The target is a LuxR C-terminal-related transcriptional regulator from Kitasatospora.

Target sequence: MPDGKNDHSLVDKAGAAMSMVYPNRIGLDEHQVKVLALLATGMTLSQAATVLKHSVQTVTYTVRRLVARFEIKGDRAQLIHEAYCAGVITPRAPLHAPPADITPRRREVLRMVASGQSYSAIAQCLQISVDSVLSHVEALRRDLGARSRVELVSAAWSHRLLGPGDGPWQPASSVWRPSATTTR

Starting nanobody binder, numbered sequentially: QVQLQESGGGLVQAGGSLRLSCAVSGSSFDLVYFGWYRQAPGKQREFVASISWSGSTYYRDSVKGRFTISRDNAKNTVYLQMNSLKPEDTAVYYCNAESIYTLIRGSEYGYWGQGTQVTVSS

In silico complex, binder last:
Amino acid sequence: MPDGKNDHSLVDKAGAAMSMVYPNRIGLDEHQVKVLALLATGMTLSQAATVLKHSVQTVTYTVRRLVARFEIKGDRAQLIHEAYCAGVITPRAPLHAPPADITPRRREVLRMVASGQSYSAIAQCLQISVDSVLSHVEALRRDLGARSRVELVSAAWSHRLLGPGDGPWQPASSVWRPSATTTR
Amino acid sequence: QVQLQESGGGLVQAGGSLRLSCAVSGSSFDLVYFGWYRQAPGKQREFVASISWSGSTYYRDSVKGRFTISRDNAKNTVYLQMNSLKPEDTAVYYCNAESIYTLIRGSEYGYWGQGTQVTVSS
């Protein structure tokens, strides 16, 4: 009789992201990767420092170096999005069924949050009020169970609402538009 | 080596309450998510509740408002307070923890306890 193995609810959470071999193009060491992973869970710098048994100063300097390495302006949600894009960290498997319909406007707001845009910049770009942007963000947070911008990005990756093809946002006036369709 | 030990299960009447505990022993410095799952006879294991190291919580819709997950870092223990219990909550309840390495290497399911039986009678 065949041995019963009953694990198909959990089987895929590890394999898909590790098959995206992260080449050491950025040259991150184990400490840097651990810091990124801890922050991706929604931890503050102080909480991450506690887990790593390091000073907050050490973790803060690590983040500053990572921000420079990824060539971003220091927005932590953007840092974590770029870490997922680079394959340095792996999205958590989703805990619940995918959210109901996420509107196209909300998907665009989500991508702009992940690219480090302020709510006022998003409002200006989409030609809507800041209150409308806030309403979209609150709906996304509720639907994805996120308390912060970083948790929102991480949850979006877990549910495949963001992916490697969602690189830095570009204005519609850009001549090239990224087609993030990487066939498997 | 991380070990998870559940306790607090038992038999309870519908409408009653139970509090499950999950003691985490061994080196736990890299655990970042904790959760409860349950499995009724003949059914697949299903998610019940999760709490992150930083305190963010998530619940299965059918238990929202009735169940509360919490964590006591000093005691290294995760709790599931179950109120307004219904016969459909009858299951073996399993504690789960995920290490940071599931986010770095993507190869671990994490750690599981042995389970504790919860039986809710009408």
């Amino acid at each position: 009789m065949p041995d019963g193995k009953n694990d198909h609810s959990l089987v895929d959470k590890a394999g898909a992201a590790m098959s995206m071999v992260y080449p050491n193009r950025i040259g991150l060491d184990e400490h840097q990767v651990k810091v990124l992973a801890l922050l991706a869970t929604g931890m503050t710098l102080s909480q991450a420092a506690t887990v790593l048994k390091h000073s907050v100063q050490t973790v803060t300097y690590t983040v500053r170096r990572l921000v420079a390495r990824f060539e971003i302006k220091g927005d932590r949600a953007q840092l974590i999005h770029e870490a997922y894009c680079a394959g340095v960290i792996t999205p958590r498997a989703p805990l619940h069924a995918p959210p109901a319909d996420i509107t196209p406007r909300r998907r665009e707001v989500l991508r702009m949050v992940a690219s480090g845009q302020s709510y006022s910049a998003i409002a200006q770009c989409l030609q809507i009020s800041v209150d409308s942007v806030l309403s979209h963000v609150e709906a996304l947070r509720r639907d994805l169970g996120a308390r912060s911008r970083v948790e929102l990005v991480s949850a979006a990756w877990s549910h495949r609402l963001l992916g490697p093809g969602d690189g830095p946002w570009q204005p519609a006036s850009s001549v090239w538009r990224p087609s993030a369709t990487t066939t498997r | 080596q991380v070990q998870l030990q559940e306790s607090g299960g038992g038999l309870v009447q519908a409408g009653g309450s139970l509090r499950l505990s999950c003691a985490v022993s061994g080196s736990s410095f890299d655990l970042v998510y904790f959760g409860w799952y349950r499995q009724a006879p003949g059914k697949q294991r299903e998610f019940v509740a999760s709490i992150s190291w930083s305190g963010s919580t998530y619940y299965r819709d059918s238990v929202k408002g009735r169940f509360t997950i919490s964590r006591d870092n000093a005691k290294n223990t995760v709790y599931l307070q179950m109120n307004s219990l219904k016969p459909e909550d009858t299951a073996v309840y399993y504690c789960n923890a995920e290490s940071i390495y599931t986010l770095i290497r993507g190869s671990e399911y994490g750690y599981w306890g042995q389970g504790t039986q919860v039986t809710v009678s009408s």

All structures and binding outcomes are computed predictions, and none is measured.

The first variant combines I100V and L103I in the binder's CDR3 loop. Ile100 rests on target Ala37 and Leu38, while Leu103 contacts target Ala37 and Arg92 and forms a backbone hydrogen bond with Thr90. Following these replacements, the predicted complex is much less stable. Both positions keep their partners, but the binder shifts and its Ser50 and Ser56 lose hydrogen bonds to target Arg92 and Arg147, which may explain the decline. The starting design remains the baseline.

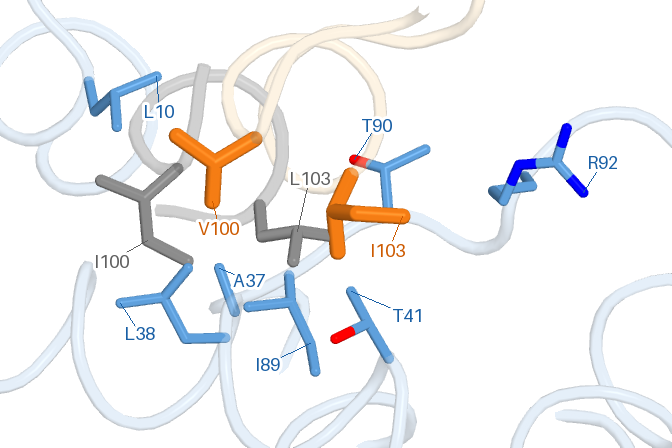
I100V and L103I near target Ala37, Leu38 and Thr90, with old side chains gray, new ones orange and target residues blue. These views use one predicted model apiece and draw its polar contacts as dashes; the text counts only contacts that most of the models share.

S52A, W53L and S56T alter CDR2. Ser52 has no steady partner, Trp53 covers target Met43, Gln47, Thr50 and Val51, and Ser56 hydrogen-bonds to target Arg147 and Glu151. After these replacements, predicted affinity is higher. Leu53 touches only Met43, Thr56 keeps both bonds and adds packing against Glu151, and binder Ser54 gains bonds to target Thr41 and Gln47. Less bulk at 53 may let the loop settle closer, although no replacement is isolated. All three enter the baseline.

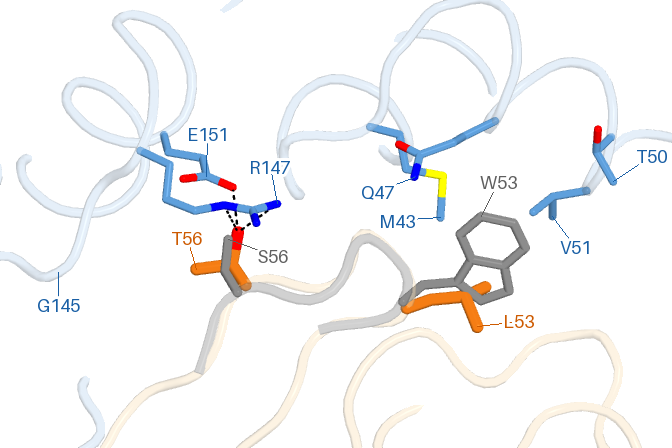
W53L and S56T near target Met43, Arg147 and Glu151.

T56S and Y58N remove the methyl group of Thr56, beside target Glu151, and a CDR2 ring lying on target Leu95. For this pair, the predicted binding verdict is neutral. Ser56 retains only its Glu151 bond, while Asn58 keeps Leu95 and bonds to the backbone of target Gly145. Gains and losses may cancel, and the baseline stands.

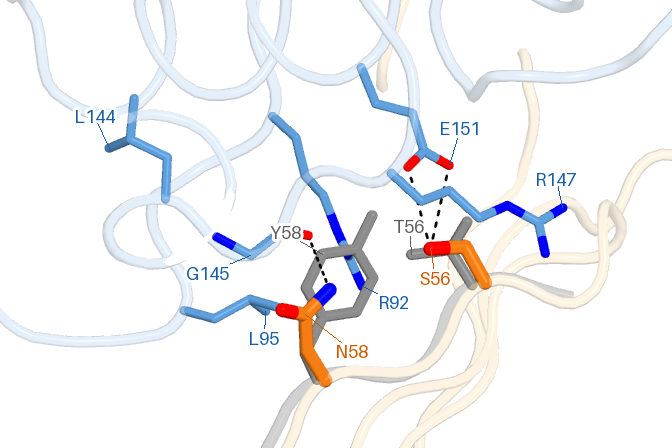
T56S and Y58N near target Leu95, Gly145 and Glu151.

The next variant joins F29S in CDR1 to Y58N and L103I. Phe29 makes no steady contact, Tyr58 meets target Leu95, and Leu103 meets target Thr90 and Arg92. With these in the binder, predicted affinity holds. The pose moves, Asn58 bonds to target Gly145, and binder Asp30 forms a salt bridge with target Lys34, perhaps offsetting bonds lost by binder Ser50 and Ser54. The baseline is unchanged.

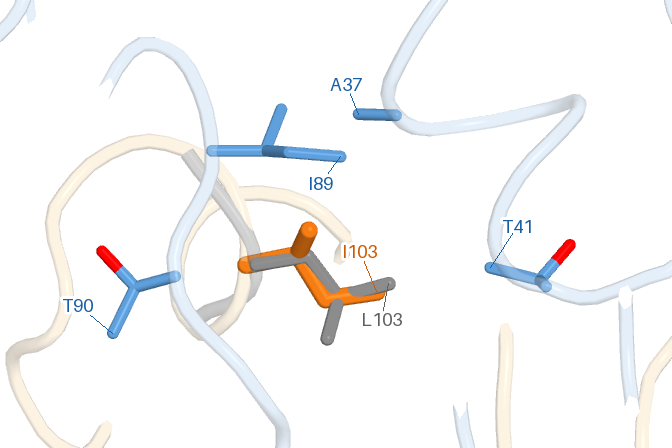
L103I near target Ala37, Ile89 and Thr90, with the old binder overlaid on the new pose.

Y33Q, G55H and Y58W span CDR1 and CDR2. Tyr33 lies against target Thr41 and Arg92, Gly55 grazes target Arg147, and Tyr58 contacts target Leu95. Following these replacements, the modelled complex is far less stable. Gln33 bonds to Arg92, His55 finds no partner, and Trp58 moves to target Arg147 and Glu151. The binder shifts and loses packing at Val32 and Leu53, suggesting that the new bonds poorly replace the earlier fit. None is kept.

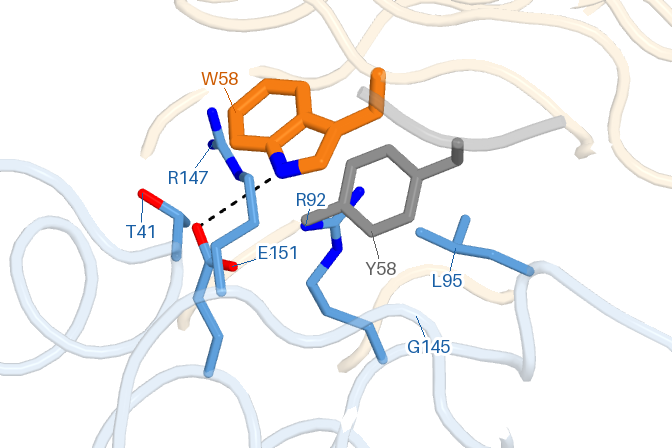
Y58W near target Leu95, Arg147 and Glu151.

F29S is next paired with I100V, replacing the unengaged Phe29 and trimming Ile100, which sits on target Ala37 and Leu38. After these replacements, computed affinity is higher. Val100 keeps both contacts and adds target Lys34 on the same helix, while Ser29 only brushes target Val51. Binder Asp30 again pairs with Lys34. That bridge also appears in a neutral variant, and I100V fares badly alongside L103I, so the benefit probably depends on context. Both replacements join the baseline.

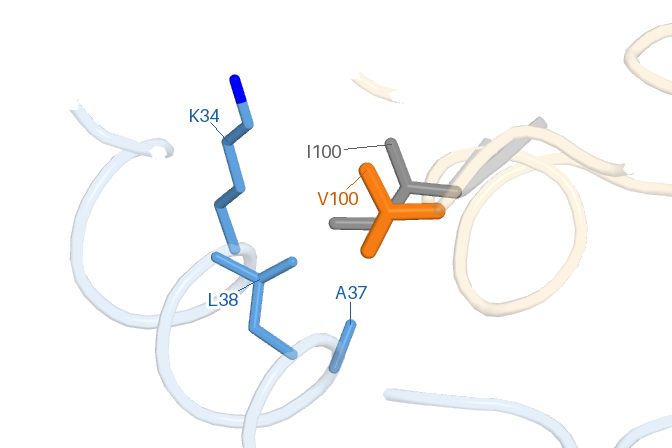
I100V near target Lys34, Ala37 and Leu38.

S54G and Y101V affect CDR2 and CDR3. Ser54 touches target Met43 and bonds to Glu151, and Tyr101 leans on target Lys34. Here the predicted binding verdict is strongly unfavorable. Gly54 merely grazes target Gln47, Val101 has no steady partner, and the pose shifts. Removing the serine hydroxyl and the ring probably releases two anchors, and the baseline stays.

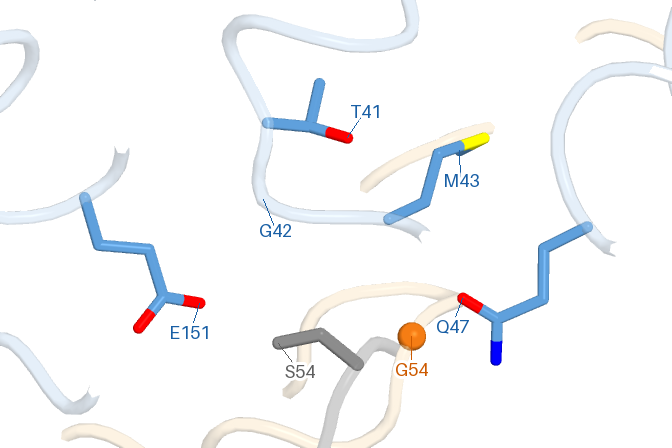
S54G near target Met43, Gln47 and Glu151.

V32I and L53T change two binder residues that share target Met43, with Val32 also touching target Thr41. When they are introduced, predicted affinity falls. Ile32 and Thr53 keep the same partners, so the contacts do not explain the loss, though polar threonine may suit methionine less well than leucine does. Neither is retained.

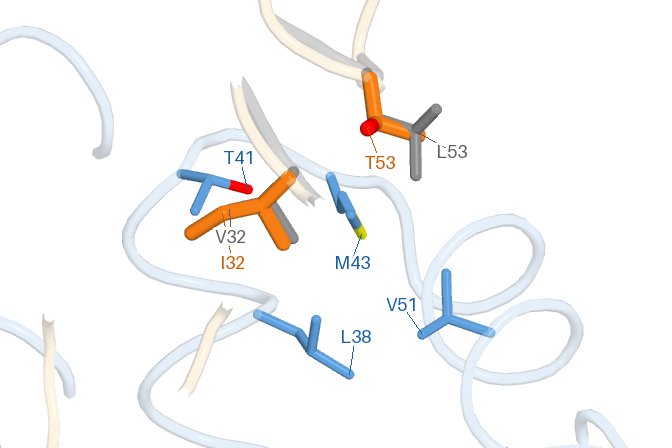
V32I and L53T near target Thr41 and Met43.

V32S and S54N replace the valine on target Thr41 and Met43 and the serine bonded to target Glu151. Following these replacements, the complex is predicted to be far less stable. No reliable pose emerges, so new contacts cannot be assigned. Lost nonpolar packing or crowding at 54 could contribute, and the variant is dropped.

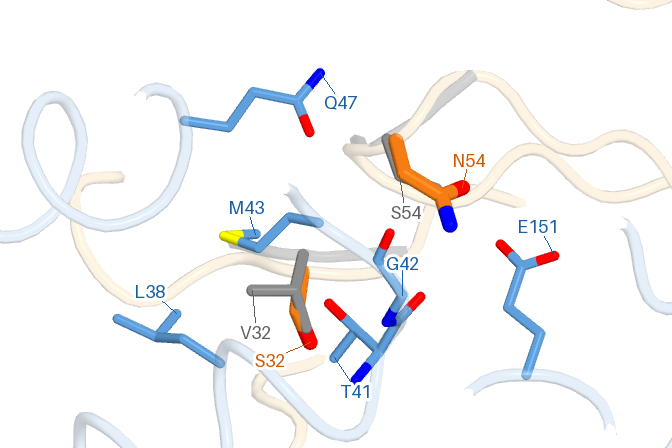
V32S and S54N overlaid on the earlier pose, near target Thr41, Met43 and Glu151.

Y58D, V100A and R105L alter three contact sites: Tyr58 on target Leu95, Val100 on target Lys34, Ala37 and Leu38, and CDR3 Arg105 on target Tyr22. After these replacements, expected affinity is much lower. The binder cannot be placed with confidence. Shortening three packing side chains together is a plausible cause, and the baseline remains.

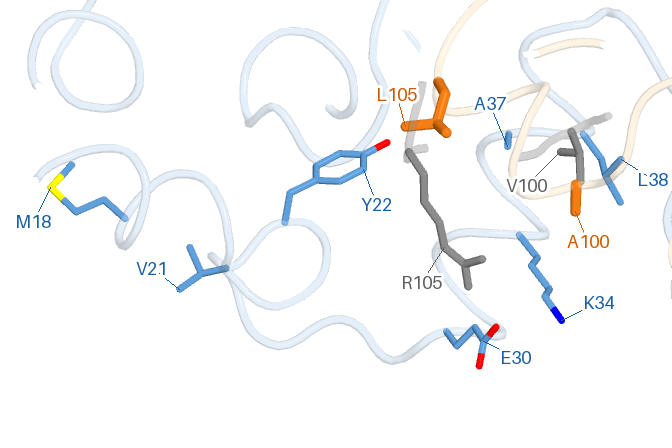
V100A and R105L near target Tyr22, Lys34 and Leu38.

D30E, Y33R and G55N come next. Asp30 pairs with target Lys34, Tyr33 contacts target Thr41 and Arg92, and the Gly55 backbone bonds to target Arg147. For this set, the computed binding verdict is strongly unfavorable. Glu30 loses the salt bridge, Asn55 has no steady contact, and Arg33 brings positive charge close to Arg92. Repulsion may help drive the accompanying shift in pose. None is carried forward.

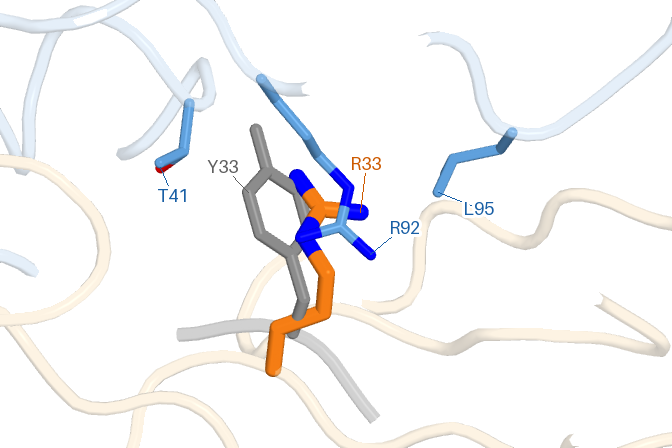
Y33R near target Thr41 and Arg92.

Y58N, T102V and L103I revisit CDR2 and CDR3. Tyr58 rests on target Leu95, Thr102 skims target Thr90, and Leu103 contacts target Ala37, Thr90 and Arg92. With these in the binder, modelled affinity is about unchanged. Asn58 bonds to target Gly145, Val102 stays marginal, and Ile103 trades Arg92 for target Ile89. The surviving backbone bonds to Thr90 may help it tolerate the exchange. The baseline stands.

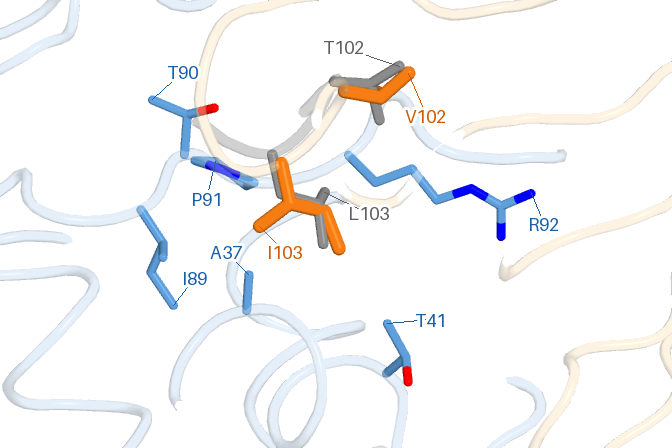
T102V and L103I near target Ile89, Thr90 and Arg92.

Y101L and L103I replace the ring on target Lys34 and the leucine against target Ala37 and Arg92. Following this pair, the predicted complex is less stable. Leu101 has no steady partner, and Ile103 again turns to target Ile89. Because L103I also occurs in neutral variants and both replacements of Tyr101 lose Lys34, the missing ring is the likelier cause. Neither is adopted.

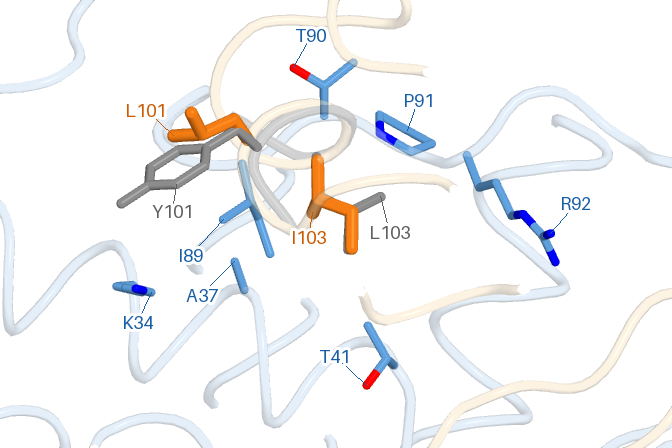
Y101L and L103I near target Lys34, Ala37 and Ile89.

S29M, T56Y and R105Q involve all three loops. Ser29 brushes target Val51, Thr56 contacts target Arg147 and bonds to Glu151, and Arg105 lies on target Tyr22. After these replacements, predicted affinity is much lower. Met29 remains peripheral, Tyr56 reaches target Gly145 and Ala146 but loses the Glu151 bond, and Gln105 disengages. Wider contact apparently cannot repay these losses, and the baseline is kept.

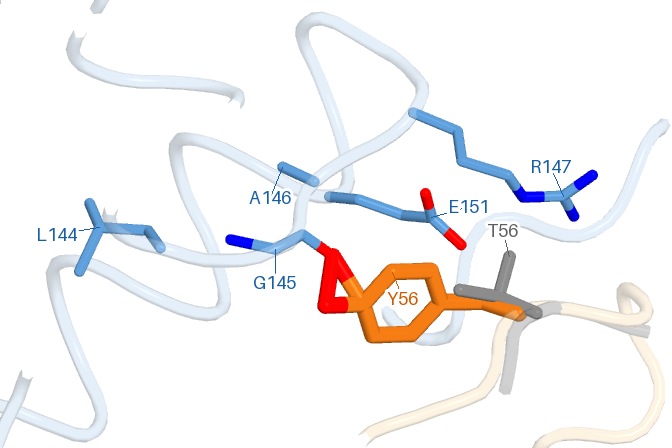
T56Y near target Gly145, Arg147 and Glu151.

T56K and R105K put lysine at the binder sites facing target Glu151 and Tyr22. The predicted binding verdict is strongly unfavorable. Lys56 bonds to the backbone of target Gly145 and forms no salt bridge with Glu151, while Lys105 only grazes target Ser19. Arginine's flat guanidinium group may suit the tyrosine ring better, but its role cannot be separated from the change at 56. Both are discarded.

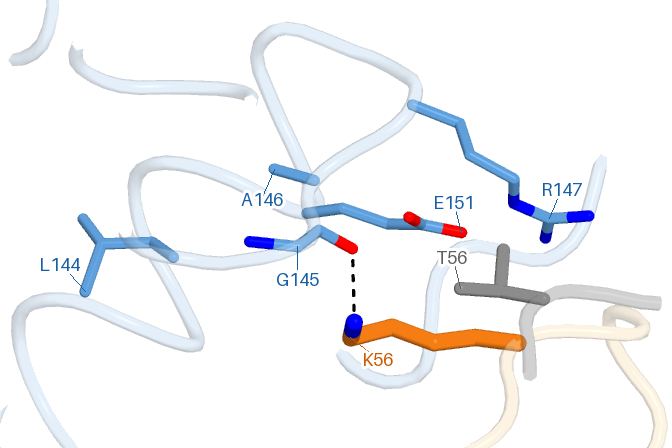
T56K near target Gly145 and Glu151.

D30E and S54R lengthen Asp30, paired with target Lys34, and Ser54, which meets target Met43 and Glu151. When they enter the binder, predicted affinity falls sharply. Glu30 keeps its bridge and Arg54 forms one with Glu151, but Arg54 also approaches the positive target Arg147, and binder Thr56 loses packing against Glu151. Repulsion and crowding probably outweigh the new bridge, and neither replacement is kept.

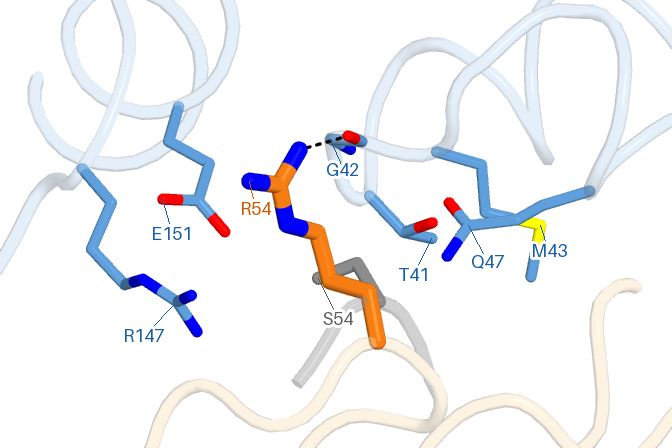
S54R near target Gly42, Arg147 and Glu151.

The best design carries F29S, S52A, W53L, S56T and I100V. Its interface is confidently modelled, and it is predicted to bind better than the start.

Final sequence: QVQLQESGGGLVQAGGSLRLSCAVSGSSSDLVYFGWYRQAPGKQREFVASIALSGTTYYRDSVKGRFTISRDNAKNTVYLQMNSLKPEDTAVYYCNAESVYTLIRGSEYGYWGQGTQVTVSS

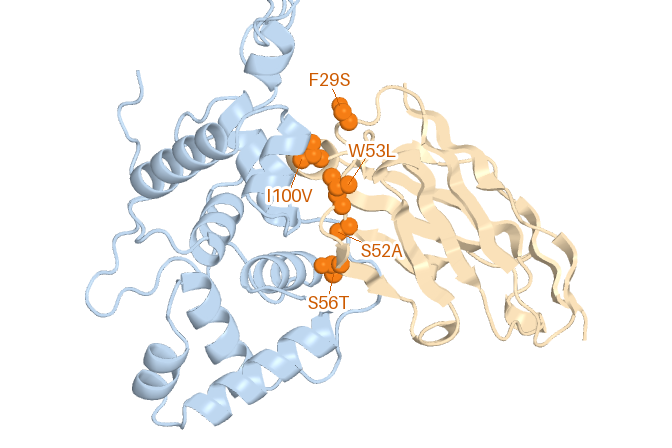
The final complex, with the target pale blue, the binder pale orange and side chains that differ from the start as orange spheres.

The predictions favor compact nonpolar binder residues at 32 and 53 against target Met43, and aliphatic residues at 100, 103 and 104 around target Ala37, with the backbone of 103 bonded to target Thr90. Near target Arg147 and Glu151, they favor a CDR2 with small side chains: Ser54, Gly55, and threonine or serine at 56. Binder Asp30 and Tyr101 engage target Lys34; binder Tyr33, Ser50 and Glu98 surround target Arg92; and binder Arg105 covers target Tyr22. Position 58 accepts tyrosine or asparagine against target Leu95. Although no replacement is tested alone, the predictions argue against long or positive side chains at 54 to 56, positive charge at 33, and removal of Tyr101 or Arg105.